# Replacements in a nanobody against a transposase

The target is a transposase from the Bacteroidota/Chlorobiota group.

Target sequence: MFPSELMEYFEISKFELLCSLETRKEYWLIEFEEKNELPHGYSSLDYESKGFIGSKLIQDFPLRGKAVYLSINKRRWRHKQTGAIIKRDFTFIADGSKFTKELSDFLKDRG

Starting nanobody: DVQLVESGGGLVQPGGSLRLSCAASESIVSIDLMAWYRQGPGEQRELVAVIISDNNKLYADSVKGRFTISRDNAKNMVYLLMSNLRPEDTAVYYCNRGRSGPWGQGTQVTVSS

Computed backbone of the complex, before any changes:
Amino acid sequence: MFPSELMEYFEISKFELLCSLETRKEYWLIEFEEKNELPHGYSSLDYESKGFIGSKLIQDFPLRGKAVYLSINKRRWRHKQTGAIIKRDFTFIADGSKFTKELSDFLKDRG
Amino acid sequence: DVQLVESGGGLVQPGGSLRLSCAASESIVSIDLMAWYRQGPGEQRELVAVIISDNNKLYADSVKGRFTISRDNAKNMVYLLMSNLRPEDTAVYYCNRGRSGPWGQGTQVTVSS
Repeated sequence: MFPSELMEYFEISKFELLCSLETRKEYWLIEFEEKNELPHGYSSLDYESKGFIGSKLIQDFPLRGKAVYLSINKRRWRHKQTGAIIKRDFTFIADGSKFTKELSDFLKDRG
Repeated sequence: DVQLVESGGGLVQPGGSLRLSCAASESIVSIDLMAWYRQGPGEQRELVAVIISDNNKLYADSVKGRFTISRDNAKNMVYLLMSNLRPEDTAVYYCNRGRSGPWGQGTQVTVSS
């Protein structure tokens, strides 16, 4: 089961099984795109979509014995008059890590 | 948004090779994932290869061992080296940053005897 923030604010745009030539293992790559819904408290009268921020890749717990990479594509919106940029921040990404928070916490507990 | 322009496609015989290029309009250093997709006639677009910022490379089963993805961050380029091409590799090839869109025009690869 994926983090609730992913399920609430994102849609799966691709779900692929890929192979690494170096490790000869299979990996799930799951691509998520943030829904084009303004954050709470902001109006479409004032803000317009400004596309996606760069793709962020994070690792999550294995799925059916294969490692999982999540490709996270966040949106930004721009104020039509001032140019101010807004975006959502999410808690499922561990700070400074290439892991979901849940996986990062699990790995730290093993220490 | 980064603009991505594909090139290097063409007509090639089975068993042949091509190198596709993807030129980015601005720095791609901060983009963790760059990818090649392809779409054959009447088919849905499919993921072909992925390169991650730490040089991890992942491939669809249909192309593993034949295709090599690479990136040159200094030149803002992503490449797809295609070897031992087969008729089923015929498609329009697209470079992307792991999103459903927007897509460029792509570059046509046709593998025909």

All structures and outcomes here are computed predictions, and real binding may differ.

## Y to T at position 59, R to K at position 99

Shrinking the binder's Y59 in CDR2 and swapping R99 in CDR3 for lysine decreases predicted affinity. Neither this variant nor the starting design docks convincingly, so contacts cannot explain the difference. The start remains the incumbent.

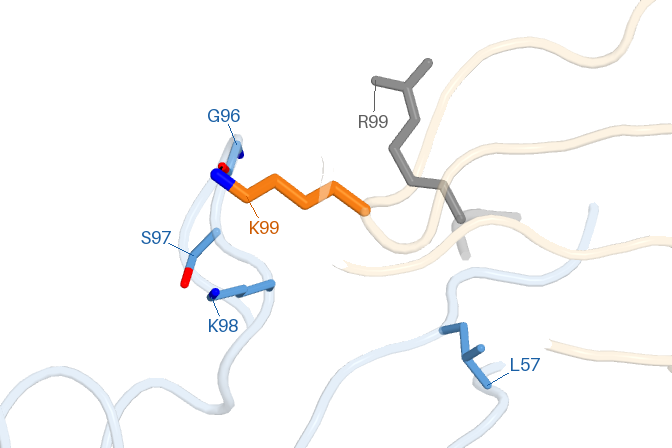
R to K at position 99, overlaid, with the old side chain gray, the new orange, and target L57, G96, S97 and K98 blue. These views use one predicted model apiece and draw its polar contacts as dashes; some don't hold up in repeat predictions, and the text doesn't count them.

## D to Y at position 32, G to Q at position 98

Predicted affinity decreases with tyrosine at 32 in CDR1 and glutamine at 98 in CDR3. Both add bulk, but their effects are inseparable and the binder's placement stays uncertain.

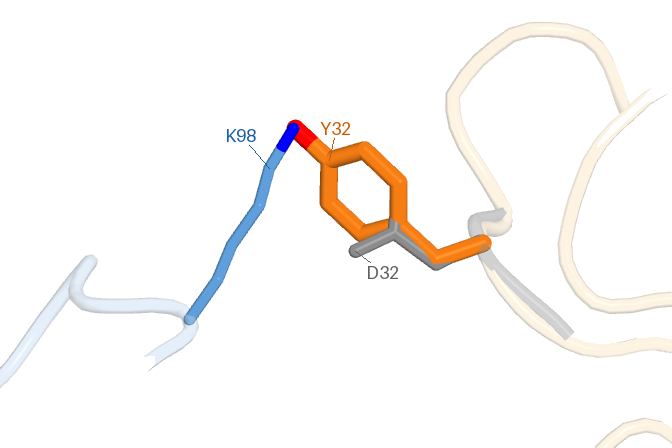
D to Y at position 32, overlaid near target K98.

## D to R at position 32

Arginine alone at 32 decreases predicted affinity. Reversing this CDR1 charge yields no dependable interface to inspect.

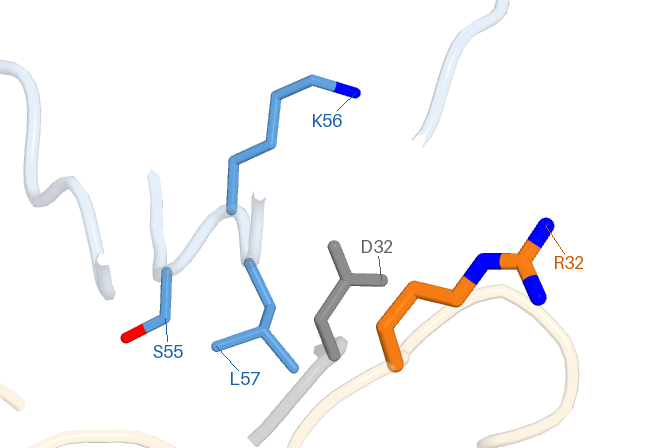
D to R at position 32, with target S55, K56 and L57.

## I to E at position 52, K to H at position 57, Y to H at position 59

These three CDR2 replacements together decrease predicted affinity. They make the loop more acidic and remove hydrophobic surface, though without a settled pose the cause is unclear.

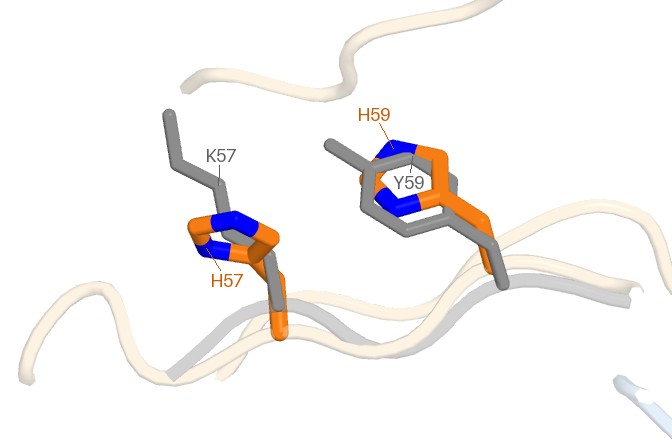
K to H at position 57 and Y to H at position 59, overlaid, with no target residue nearby.

## D to W at position 32

With tryptophan at 32, predicted affinity decreases. A large aromatic ring in place of the small acid still leaves the docking unresolved.

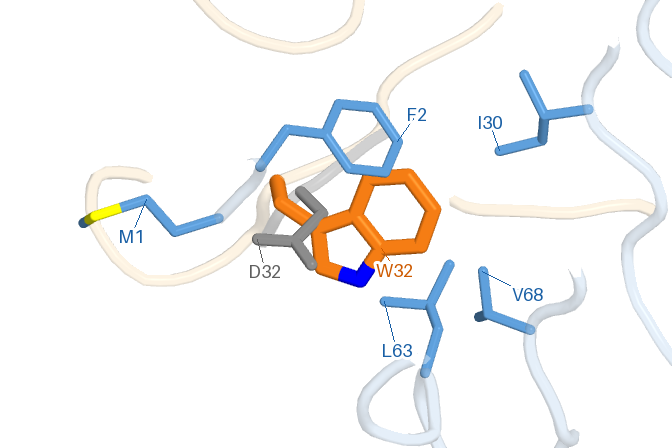
D to W at position 32, overlaid near target M1, F2, I30, L63 and V68.

## D to P at position 32

Proline at 32 brings a decrease in predicted affinity, again without a trustworthy pose. Since basic, aromatic and rigid replacements all trail aspartate, its short polar side chain may itself be useful.

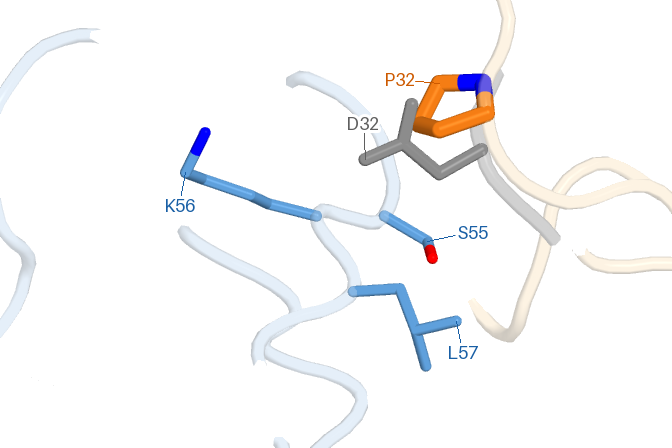
D to P at position 32, with target S55, K56 and L57.

## N to M at position 56, L to V at position 58

Methionine at 56 with valine at 58 decreases predicted affinity. One CDR2 side chain becomes greasier and the other shorter, but there are no reliable contacts to interpret.

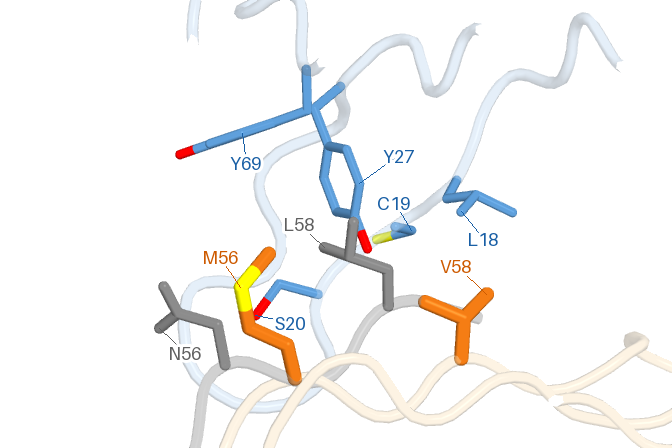
N to M at position 56 and L to V at position 58, with target L18, S20, Y27 and Y69.

## R to Q at position 99

Glutamine at 99 increases predicted affinity, and this variant displaces the start as the incumbent. The binder now adopts a credible pose, with Q99 in CDR3 resting against target F52 and N73.

As the sole replacement, it earns the credit. A compact neutral amide, able to both donate and accept hydrogen bonds, plausibly fits here better than the longer, charged arginine or lysine.

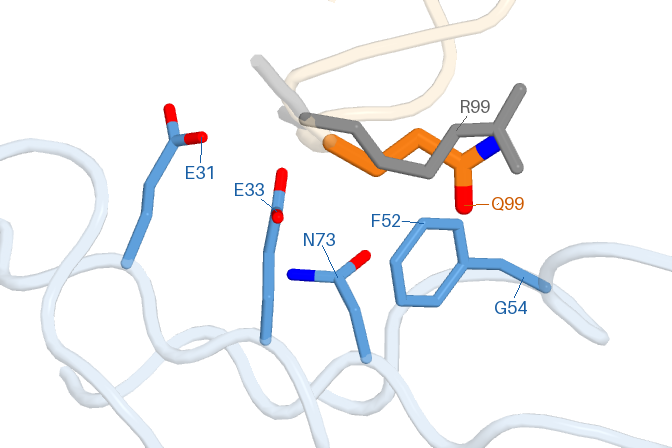
R to Q at position 99, with target E31, E33, F52, G54 and N73.

## N to F at position 56, S to T at position 100

Predicted affinity increases with phenylalanine at 56 and threonine at 100, and both carry forward. In CDR2, N56 hydrogen-bonds to target Y69, whereas F56 lies against target Y27 and Y69. In CDR3, T100 keeps serine's backbone and side-chain hydrogen bonds to target E33 and adds packing against it.

There are costs: binder I52 loses its packing against target Y69, binder Q99 its packing against target F52, and binder G98 its backbone hydrogen bond to target N73. Covering two tyrosines with a ring may outweigh these, but neither replacement is tested alone.

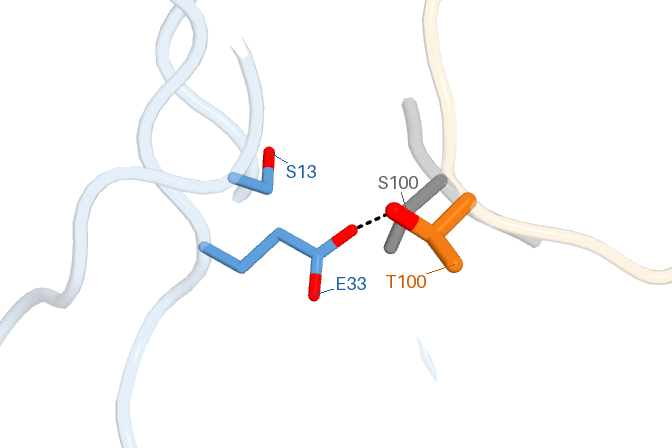
S to T at position 100, with target S13 and E33.

## G to D at position 101

Aspartate at 101 in CDR3 increases predicted affinity and joins the incumbent. Glycine has no consistent partner, and D101 only grazes target E33 and F52, which hardly explains the gain. Binder F56 also picks up target S20, so the benefit may be indirect, perhaps through a less flexible CDR3.

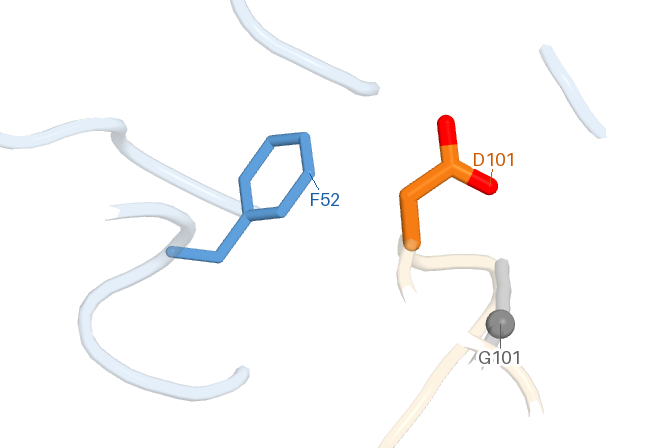
G to D at position 101, with target F52.

## Y to Q at position 59, R to E at position 97, G to N at position 98

This combination across CDR2 and CDR3 sharply decreases predicted affinity and is dropped. In the incumbent, binder Y59 pairs backbone to backbone with target C19, binder R97 hydrogen-bonds to the backbone of target F52, and binder G98 just brushes target E31.

The variant has no convincing pose. Glutamate cannot replace arginine as a hydrogen-bond donor and might be repelled by target E31 and E33, although either other replacement could be responsible.

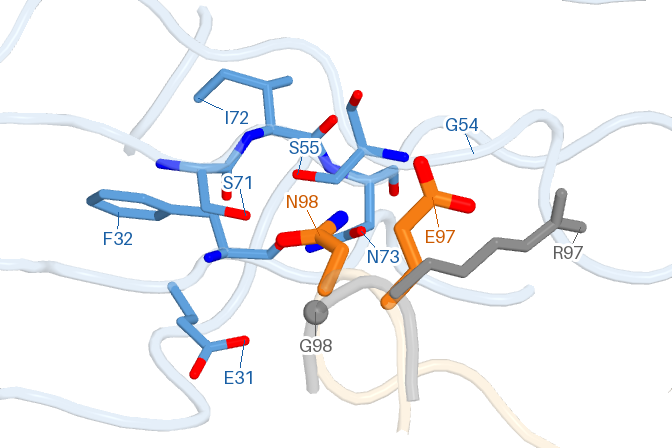
R to E at position 97 and G to N at position 98, laid onto the earlier pose beside target E31, G54, S55 and N73.

## L to F at position 58

A large decrease in predicted affinity follows from phenylalanine at 58, so leucine stays. Binder L58 in CDR2 nestles among target L18, S20 and Y27, while the variant cannot be placed reliably. Both side chains are hydrophobic, which suggests that shape matters. The earlier valine variant is consistent with this, though it carries a second replacement.

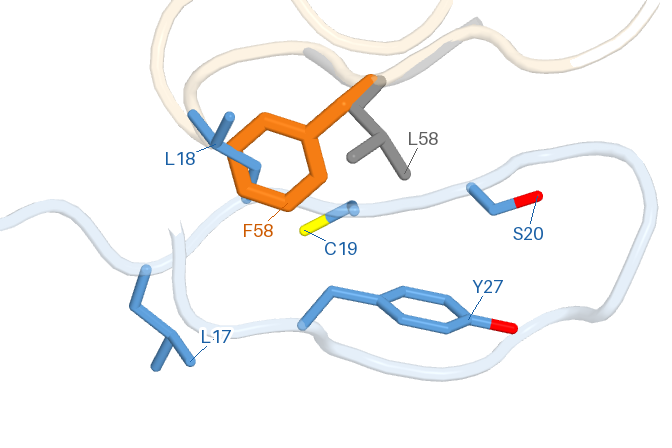
L to F at position 58, laid onto the earlier pose beside target L18, S20 and Y27.

## I to F at position 52, T to S at position 100, D to S at position 101

Phenylalanine at 52 with serines at 100 and 101 increases predicted affinity, giving a new incumbent. Where binder I52 reaches only target L57, the ring spans target L57 and Y69. Binder S100 gives up threonine's packing against target F52 and N73, merely skimming target F52, I53 and G54. Binder S101, unlike the loosely engaged aspartate, sits against target G51 and bonds to the backbone of target F52 through both its own backbone and its hydroxyl.

Elsewhere, framework Y37 and L47 close on target K14, and binder R97 pairs its backbone with that of target S55. Binder V50 loses target L18, and binder Q99 loses packing against target S13 and a backbone hydrogen bond to target E31. Wider aromatic coverage and strand-like pairing of CDR3 may both contribute.

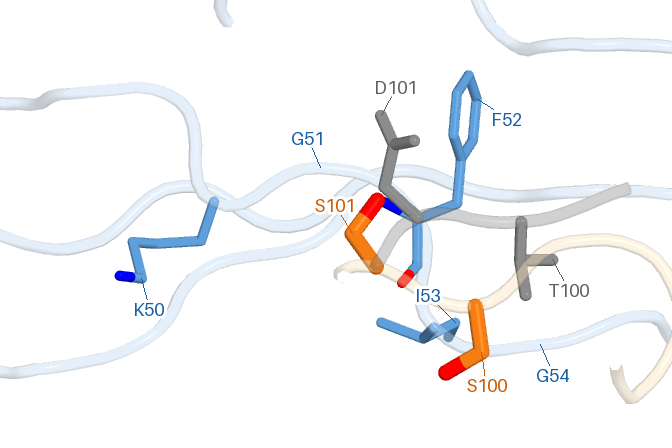
T to S at position 100 and D to S at position 101, overlaid beside target K50 through G54.

## L to Q at position 33, G to R at position 98, S to R at position 101

Predicted affinity decreases steeply with glutamine at 33 and arginines at 98 and 101, and the incumbent stands. Its L33 in CDR1 leans on target L29, its G98 lightly meets target S55, S71 and N73, and its S101 holds target G51 and F52.

No dependable pose survives. Making a hydrophobic contact polar could do this, as could crowding two long cations into a closely apposed loop.

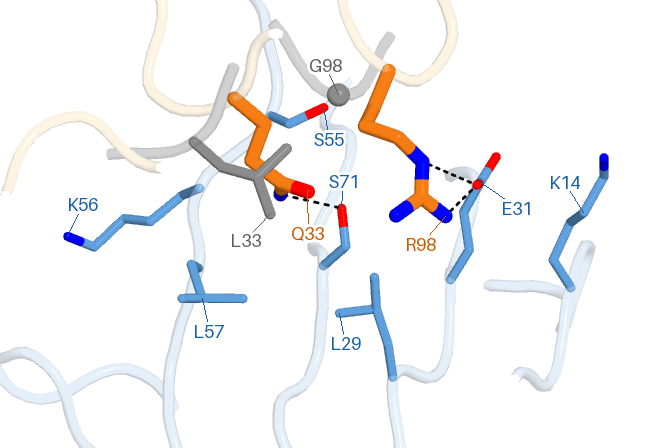
L to Q at position 33 and G to R at position 98, with target L29, E31, S55 and S71.

## F to I at position 56

Isoleucine at 56 greatly decreases predicted affinity, so phenylalanine is kept. Binder F56 covers target S20, T23 and Y27, whereas with isoleucine the docking becomes uncertain. A broad, flat ring seems to matter beyond hydrophobicity, a reading that also fits the asparagine and methionine variants.

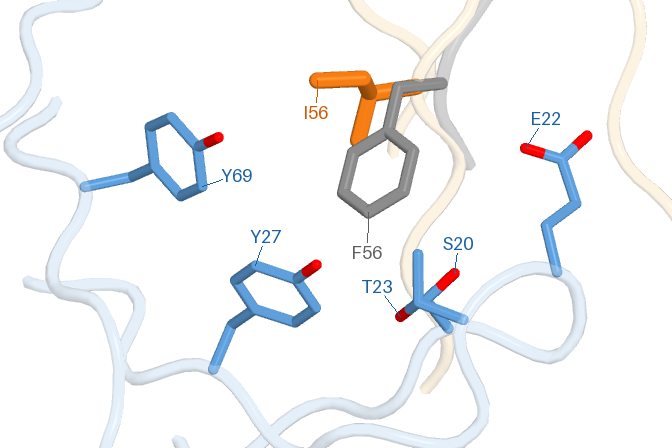
F to I at position 56, with target S20, T23, Y27 and Y69.

## D to H at position 32, F to I at position 52, S to D at position 101

Histidine at 32, with isoleucine and aspartate restored at 52 and 101, decreases predicted affinity substantially, and none is kept. Binder D32 packs against target L57 and hydrogen-bonds to its backbone, while H32 only rests on target S55. Binder I52 retains target L57 but not Y69, and binder D101 finds no steady partner.

The pose shifts as well. Binder Q99 gains packing against target S13, but framework D1 loses its salt bridge to target R76, and framework Y37 and R45 lose hydrogen bonds to target E31 and K14, respectively. The decrease probably reflects several anchors loosening together.

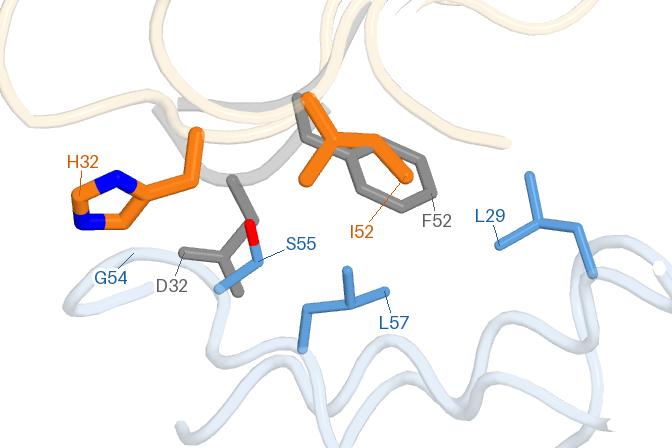
D to H at position 32 and F to I at position 52, overlaid beside target L29, G54, S55 and L57.

## The final design and what the target favors

The best design is the variant that introduces F52, S100 and S101 into the binder, and its predicted affinity is far above the start's. Its net replacements are I to F at position 52, N to F at position 56, R to Q at position 99 and G to S at position 101.

Final nanobody: DVQLVESGGGLVQPGGSLRLSCAASESIVSIDLMAWYRQGPGEQRELVAVIFSDNFKLYADSVKGRFTISRDNAKNMVYLLMSNLRPEDTAVYYCNRGQSSPWGQGTQVTVSS

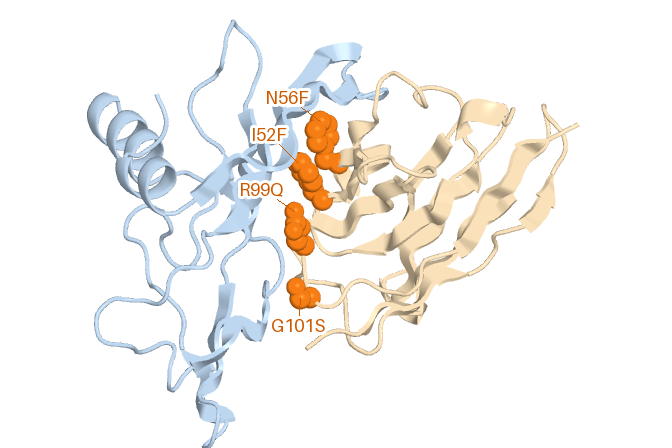
The whole final complex, with the target pale blue, the binder pale orange and side chains that differ from the start as orange spheres.

The confidently modelled interface lies mostly on the target's strands. In CDR2, the predictions favor aromatic rings at 52, over target L57 and Y69, and at 56, over target S20, T23 and Y27, with leucine at 58 against target L18.

In CDR3, they favor neutral polar side chains at 99 and 101. Binder Q99 hydrogen-bonds to target S13, E31 and E33, while the backbones of binder R97, Q99 and S101 pair with target S55, G54 and F52. They also favor keeping binder D32 against target L57 and, on evidence from combined replacements only, binder L33, Y59, R97 and G98. Framework contacts with target K14, E31 and R76 support the interface but go untested.

The predictions disfavor replacing binder D32, a ring at 58, isoleucine at 56 and a long cation at 99, and less certainly, added bulk at 98 or arginine at 101.